# Editing a minibinder against a RidA family protein

The surface covered by this binder is mostly helical, with loops contributing at several points. It belongs to a RidA family protein from Bacteroidota and is rich in charged side chains, including lysines and an arginine whose long stems also offer hydrophobic surface.

Target sequence: MSKQIINTAHAAKPIGPYNHSVRYGNLLFTSGQIALDLNGKLIQDSIEDETHQVFKNLKAILREAGLDFNNVIKVSIFLKHMSDFEVVNSVYGKYFKSDTAPARETVQVAKLPKDVNIEISLIAGLD

Starting binder, 64 residues: SPRLVAAEIVDPDGRREVLVYLDASDTKALELLDGEVIYEGERLVLVYDDGSEELVPNVLVLPR

Co-folded model of the target and the binder:
Amino acid sequence: MSKQIINTAHAAKPIGPYNHSVRYGNLLFTSGQIALDLNGKLIQDSIEDETHQVFKNLKAILREAGLDFNNVIKVSIFLKHMSDFEVVNSVYGKYFKSDTAPARETVQVAKLPKDVNIEISLIAGLD
Amino acid sequence: SPRLVAAEIVDPDGRREVLVYLDASDTKALELLDGEVIYEGERLVLVYDDGSEELVPNVLVLPR
């Protein structure tokens, strides 16, 4: 079994030696996404806006792989400030419903790339 | 009046993918639909609780 590299033109270009996602067997692993838009601009007007942009980026990556949020089995959320948890959770609930939501972890970190406030990565499963 | 419940992508075969669950008060989620990327033959629609749909017109359509 070999890994498949999947990149999309519709999420911010990787800035280092990584790819948007890697498929291995029936699993897809995304790189962590931050709120960069297609023009390379950080969206930081509010944590709400920042979180929505991260989900927009994750959606583009999933769609390039022929998947959607219903395929997601694990979400990892990295926060700069745990005080953002309630707003992030409210936005998250617009993309996942509680009866079908994936496994999730949320942790606070000392710093994120480009000093952003949130980064999210996914694991998705193919049928 | 009917209530907004979701934005969905509908493919040419009629299959539907929920992009985001929202209501009319979710102004940022609605703003982000402007310029949303879809593939040729797909439609992005707002779905209401009475089953009616409203096309989201300003999308970026890409070849598959």

Each design was made from the baseline, the best design up to that point, and compared with it. All structures and binding effects here came from computation, not experiment.

## Ile9→Asp and Val20→Ile

Binder Ile9, on the first strand, rested against target Arg63, while Val20, on the second, lay against target Lys94 and Tyr95. Editing both was predicted to diminish binding sharply, and the start remained the baseline. No reliable bound arrangement emerged. Putting a charge at a hydrophobic contact may have been costly, though the edits were not separated.

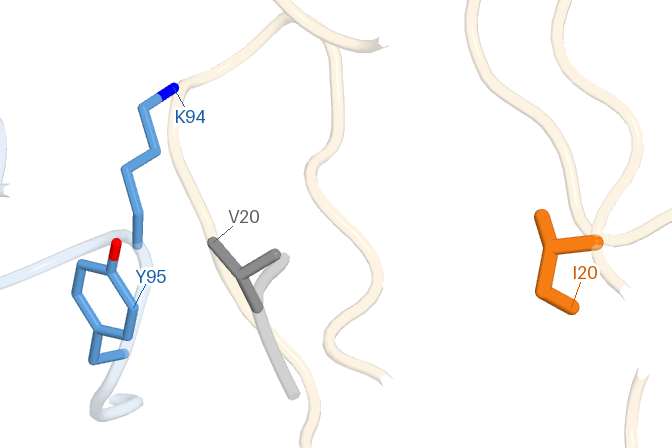
Val20→Ile overlaid on the baseline pose near target Lys94 and Tyr95, with the old side chain gray, the new one orange and target residues blue. Dashes in these pictures mark polar contacts in a single prediction; only those that persist from model to model count as bonds in the text.

## Leu32→Met

In the binder's helix, Leu32 touched target His52 and made a backbone hydrogen bond to target Lys56. Methionine was predicted to be tolerated, without earning a place in the baseline. It met target His52 and Gln53, so one flexible hydrophobic chain apparently stood in for another.

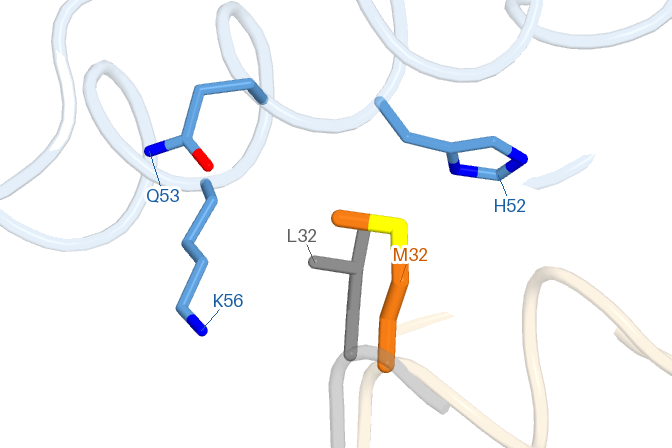
Leu32→Met beside target His52, Gln53 and Lys56.

## Ile9→Val and Leu62→Lys

This design shortened Ile9, next to target Arg63, and replaced Leu62, which contacted target His10 from the sixth strand. Predicted binding hardly moved, and neither edit was kept. Val9 only grazed Arg63, and Lys62 formed a salt bridge with target Glu64, while binder Lys28 lost its bridge to target Asp49. Gains and losses may have cancelled.

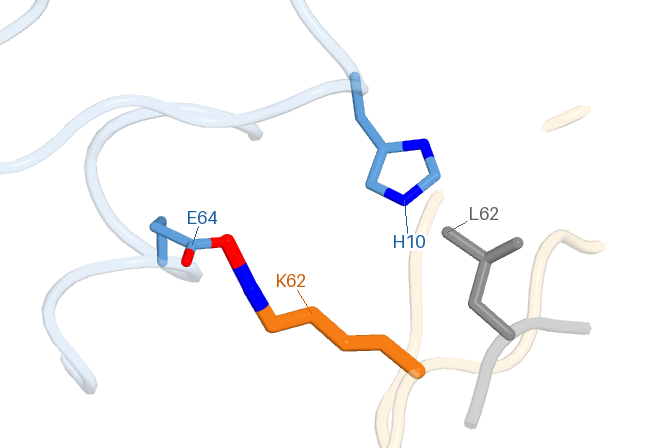
Leu62→Lys with target His10 and Glu64.

## Leu19→Glu and Val37→Leu

Leu19, on the binder's second strand, leaned on target Lys59, and Val37, on the third, on target His10. The pair underperformed badly in silico and was dropped. The binder could not be placed with confidence. Perhaps Lys59 is better served by hydrophobic contact than by an acid here, but the bulkier Leu37 could also have contributed.

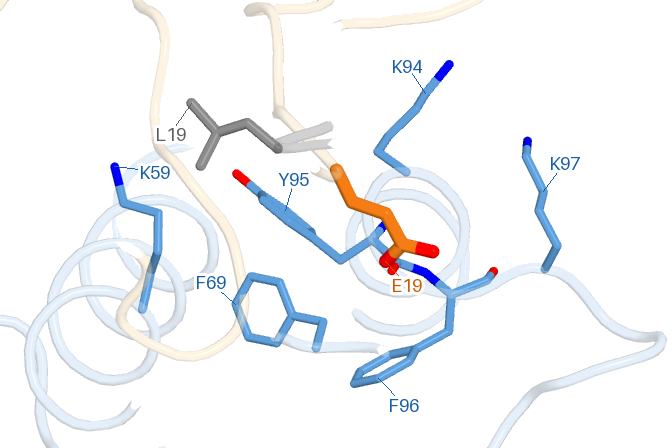
Leu19→Glu overlaid on the baseline pose, with target residues including Lys59, Phe69 and Tyr95.

## Tyr21→Val and Tyr39→Arg

Binder Tyr21, on the second strand, shared a backbone hydrogen bond with target Lys94 and touched both it and Lys97. Binder Tyr39, on the third, lay against target Arg63 and hydrogen-bonded to Glu64. This design was predicted to bind more weakly and was set aside. Its pose was uncertain, so lost aromatic packing at either position is only a possible explanation.

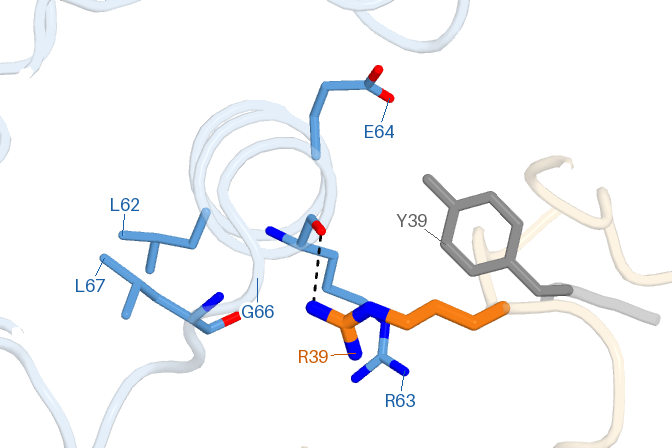
Tyr39→Arg near target Leu62, Arg63 and Glu64.

## Val59→Ala

Val59 sat in a binder loop with no lasting target contact. Trimming it made little difference in silico, and the baseline stood. Alanine made no steady contact either, which probably explains the tolerance, although binder Arg64 gained a hydrogen bond to the backbone of target Arg63.

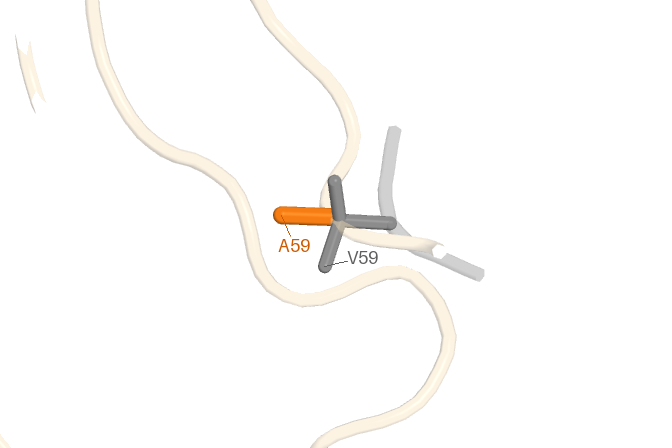
Val59→Ala, with no target residue near enough to draw.

## Leu19→Asp and Val20→Met

These second-strand neighbours contacted target Lys59 through Leu19, and target Lys94 and Tyr95 through Val20. Together the edits were predicted to be severely damaging, and both were discarded. No dependable pose was found. Both designs with an acid at binder position 19 had now fared poorly, suggesting a need for hydrophobic character, although neither isolated that edit.

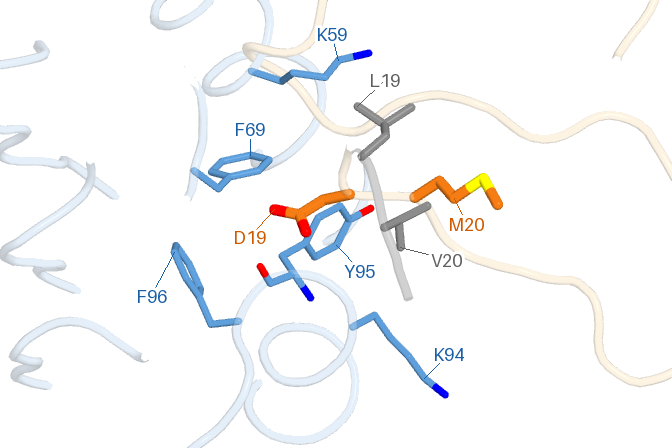
Leu19→Asp and Val20→Met overlaid on the baseline pose near target Lys59, Phe69, Lys94 and Tyr95.

## Leu32→Trp

Here a large aromatic replaced the helix leucine that lay against target His52. The design outperformed the start in silico and became the baseline.

Trp32 kept the His52 contact and the backbone bond to target Lys56, reached target Glu48, and hydrogen-bonded to target Asp49. Binder Asp34 and Glu36 also engaged Lys56, while binder Asp26 and Lys28 lost some packing. The indole probably suited this patch because it combines a broad face with a hydrogen bond donor.

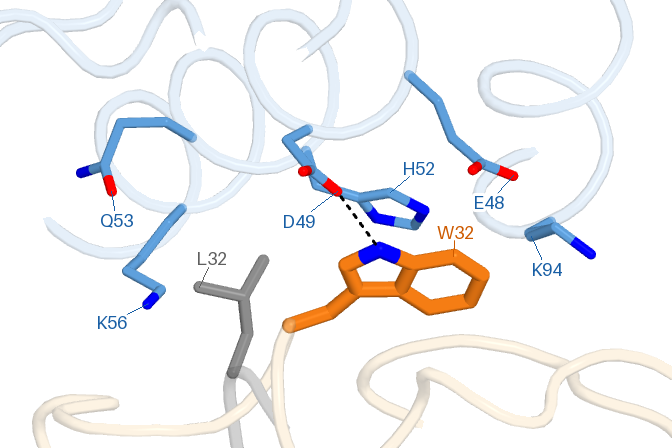
Leu32→Trp among target residues including Glu48, Asp49, His52 and Lys56.

## Glu31→Arg

Glu31, in the binder's helix, sat close to the like charge of target Asp49. Reversing its charge left predicted binding about the same, so glutamate stayed. Arg31 did form salt bridges with target Asp45 and Asp49. Such pairs often repay little more than the cost of shedding water, which may have applied here.

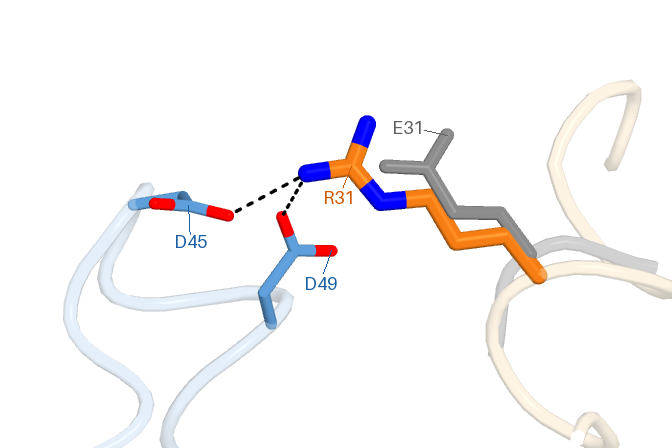
Glu31→Arg with target Asp45 and Asp49.

## Leu62→Val

Binder Leu62, in contact with target His10, was shortened to valine. The edit was predicted to boost binding and joined Trp32 in the baseline. Val62 touched the same histidine, and binder Glu31 no longer sat near target Asp49. The contacts offer no clear explanation, though valine's preference for strands may have helped.

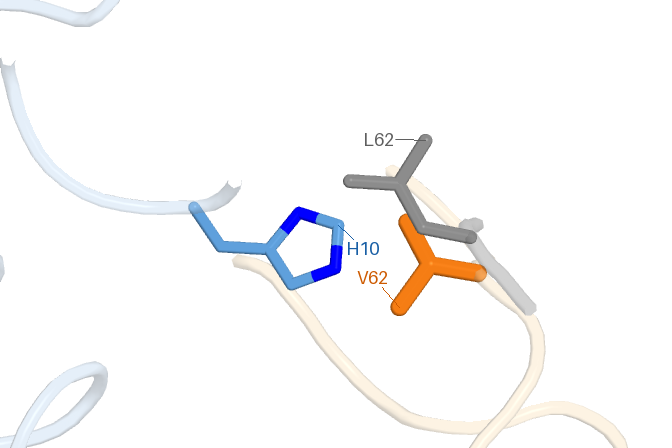
Leu62→Val next to target His10.

## Leu33→Asn

Leu33, in the binder's helix, only brushed target Lys56. With asparagine there, the design was predicted to bind far more weakly, and leucine was retained. Asn33 had no stable target contact, and packing vanished between binder Ile9 and target Arg63 and between binder Trp32 and target Lys94. The leucine may have supported the fold that positioned those residues.

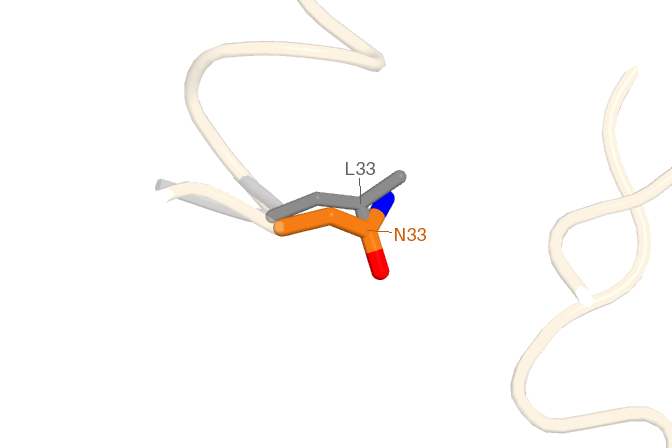
Leu33→Asn, with no target residue within drawing range.

## Trp32→Glu

In the baseline, Trp32 spanned target Glu48, His52 and Lys94, with hydrogen bonds to Asp49 and Lys56. A large loss of binding was predicted for glutamate, which was not kept. Glu32 still touched His52 and formed a salt bridge with Lys56, but it brought negative charge near Asp49, and binder Asp34 and Glu36 lost contacts. One bridge apparently could not replace the ring's coverage.

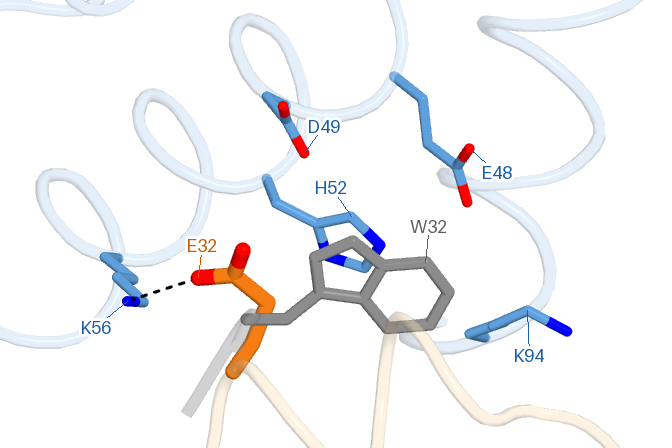
Trp32→Glu among target Glu48, Asp49, His52, Lys56 and Lys94.

## Val20→Ile and Tyr21→His

On the second strand, Val20 met target Lys94 and Tyr95, while Tyr21 met target Lys94 and Lys97. The combination was predicted to be advantageous, and both edits entered the baseline.

The new residues kept the same partners, including the backbone bond to Lys94. Binder Lys28 gained a salt bridge with target Glu48, while binder Trp32 and Tyr39 gave up hydrogen bonds. A closer fit along the strand is plausible, but neither edit can be credited alone.

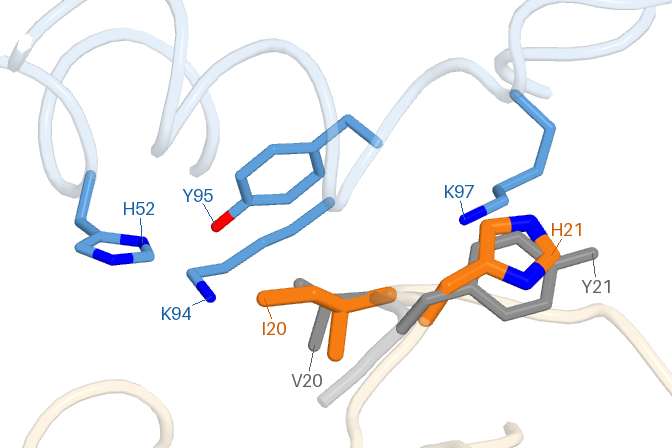
Val20→Ile and Tyr21→His beside target His52, Lys94, Tyr95 and Lys97.

## Glu17→His and Tyr39→Glu

Binder Glu17, on the second strand, formed a salt bridge with target Arg63 despite lying against target Asp68. Binder Tyr39 also rested on Arg63. This design underperformed the baseline by a wide margin in silico and went no further.

His17 hydrogen-bonded to Arg63 and Asp68, while Glu39 touched target His10 and approached the like charge of target Glu64. Arg63 gained a bridge to binder Asp11 but lost packing from binder positions 9 and 39. That loss and the repulsion may have outweighed the new bonds, with each edit's share unknown.

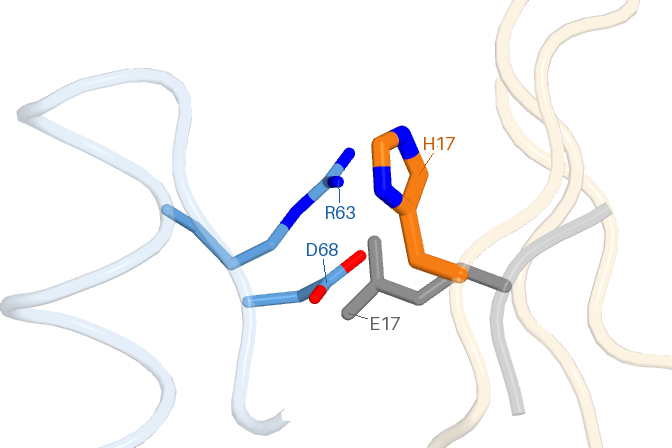
Glu17→His with target Arg63 and Asp68.

## Ile20→Met

Binder Ile20 lay against target Lys94 and Tyr95. Methionine was predicted to be roughly neutral, so isoleucine remained. Met20 kept only the Tyr95 contact, and binder His21 stopped packing against Lys94, suggesting some latitude in hydrophobic shape here.

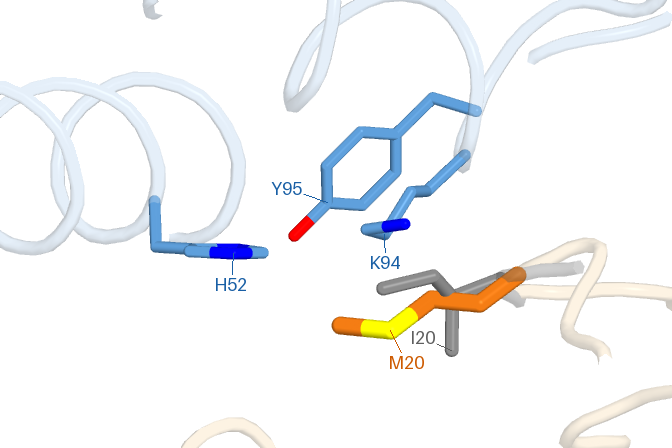
Ile20→Met near target His52, Lys94 and Tyr95.

## Ile20→Leu and Val62→Asn

Two strand residues changed together: Ile20, against target Lys94 and Tyr95, and Val62, against target His10. The edits were predicted to diminish binding, and the baseline held. Both positions kept their partners and Asn62 added a hydrogen bond to His10, so the contacts do not explain the decline. Losing a strand-favoring, beta-branched side chain at either site might.

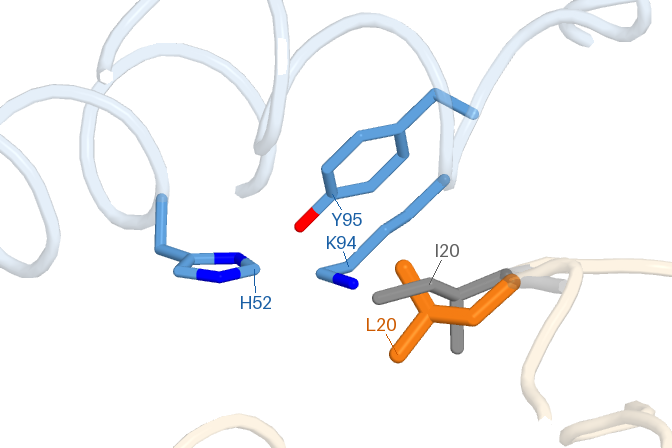
Ile20→Leu near target His52, Lys94 and Tyr95.

## What the predictions favor

The best design carried Val20→Ile, Tyr21→His, Leu32→Trp and Leu62→Val. It was predicted to bind far more tightly than the start, with a confidently modelled interface.

Final sequence: SPRLVAAEIVDPDGRREVLIHLDASDTKALEWLDGEVIYEGERLVLVYDDGSEELVPNVLVVPR

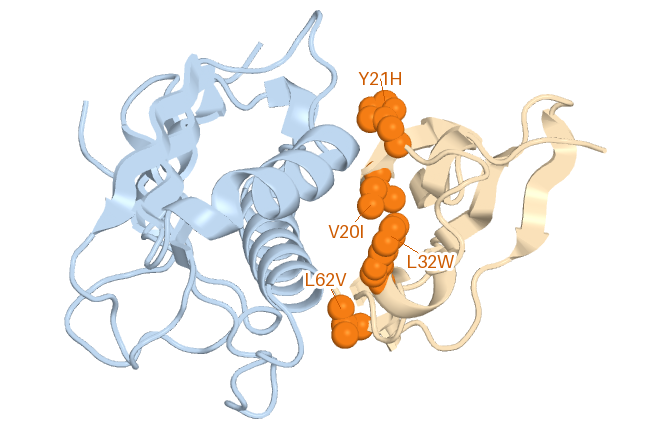
The whole final complex, with the target pale blue, the binder pale orange and side chains that differ from the start as orange spheres.

The predictions favor a broad aromatic at binder position 32, covering target Glu48, His52 and Lys94, and a compact valine at 62 against target His10. Along the second strand, they favor hydrophobic residues at 19 and 20, facing target Lys59 and Tyr95. Ile20 did best paired with His21, whose backbone bonded to target Lys94. Around target Arg63, the best design retained packing from binder Ile9 and Tyr39 and salt bridges from Glu17 and Glu42.

They argue against glutamate at binder position 32 and asparagine at 33, even though Leu33 hardly met the target. Acids at 9 and 19 and either charge at 39 also look risky, on the weaker evidence of paired edits. Extra salt bridges alone brought no predicted gain: charged as this surface is, the models favor covering it with well-fitted hydrophobic and aromatic side chains.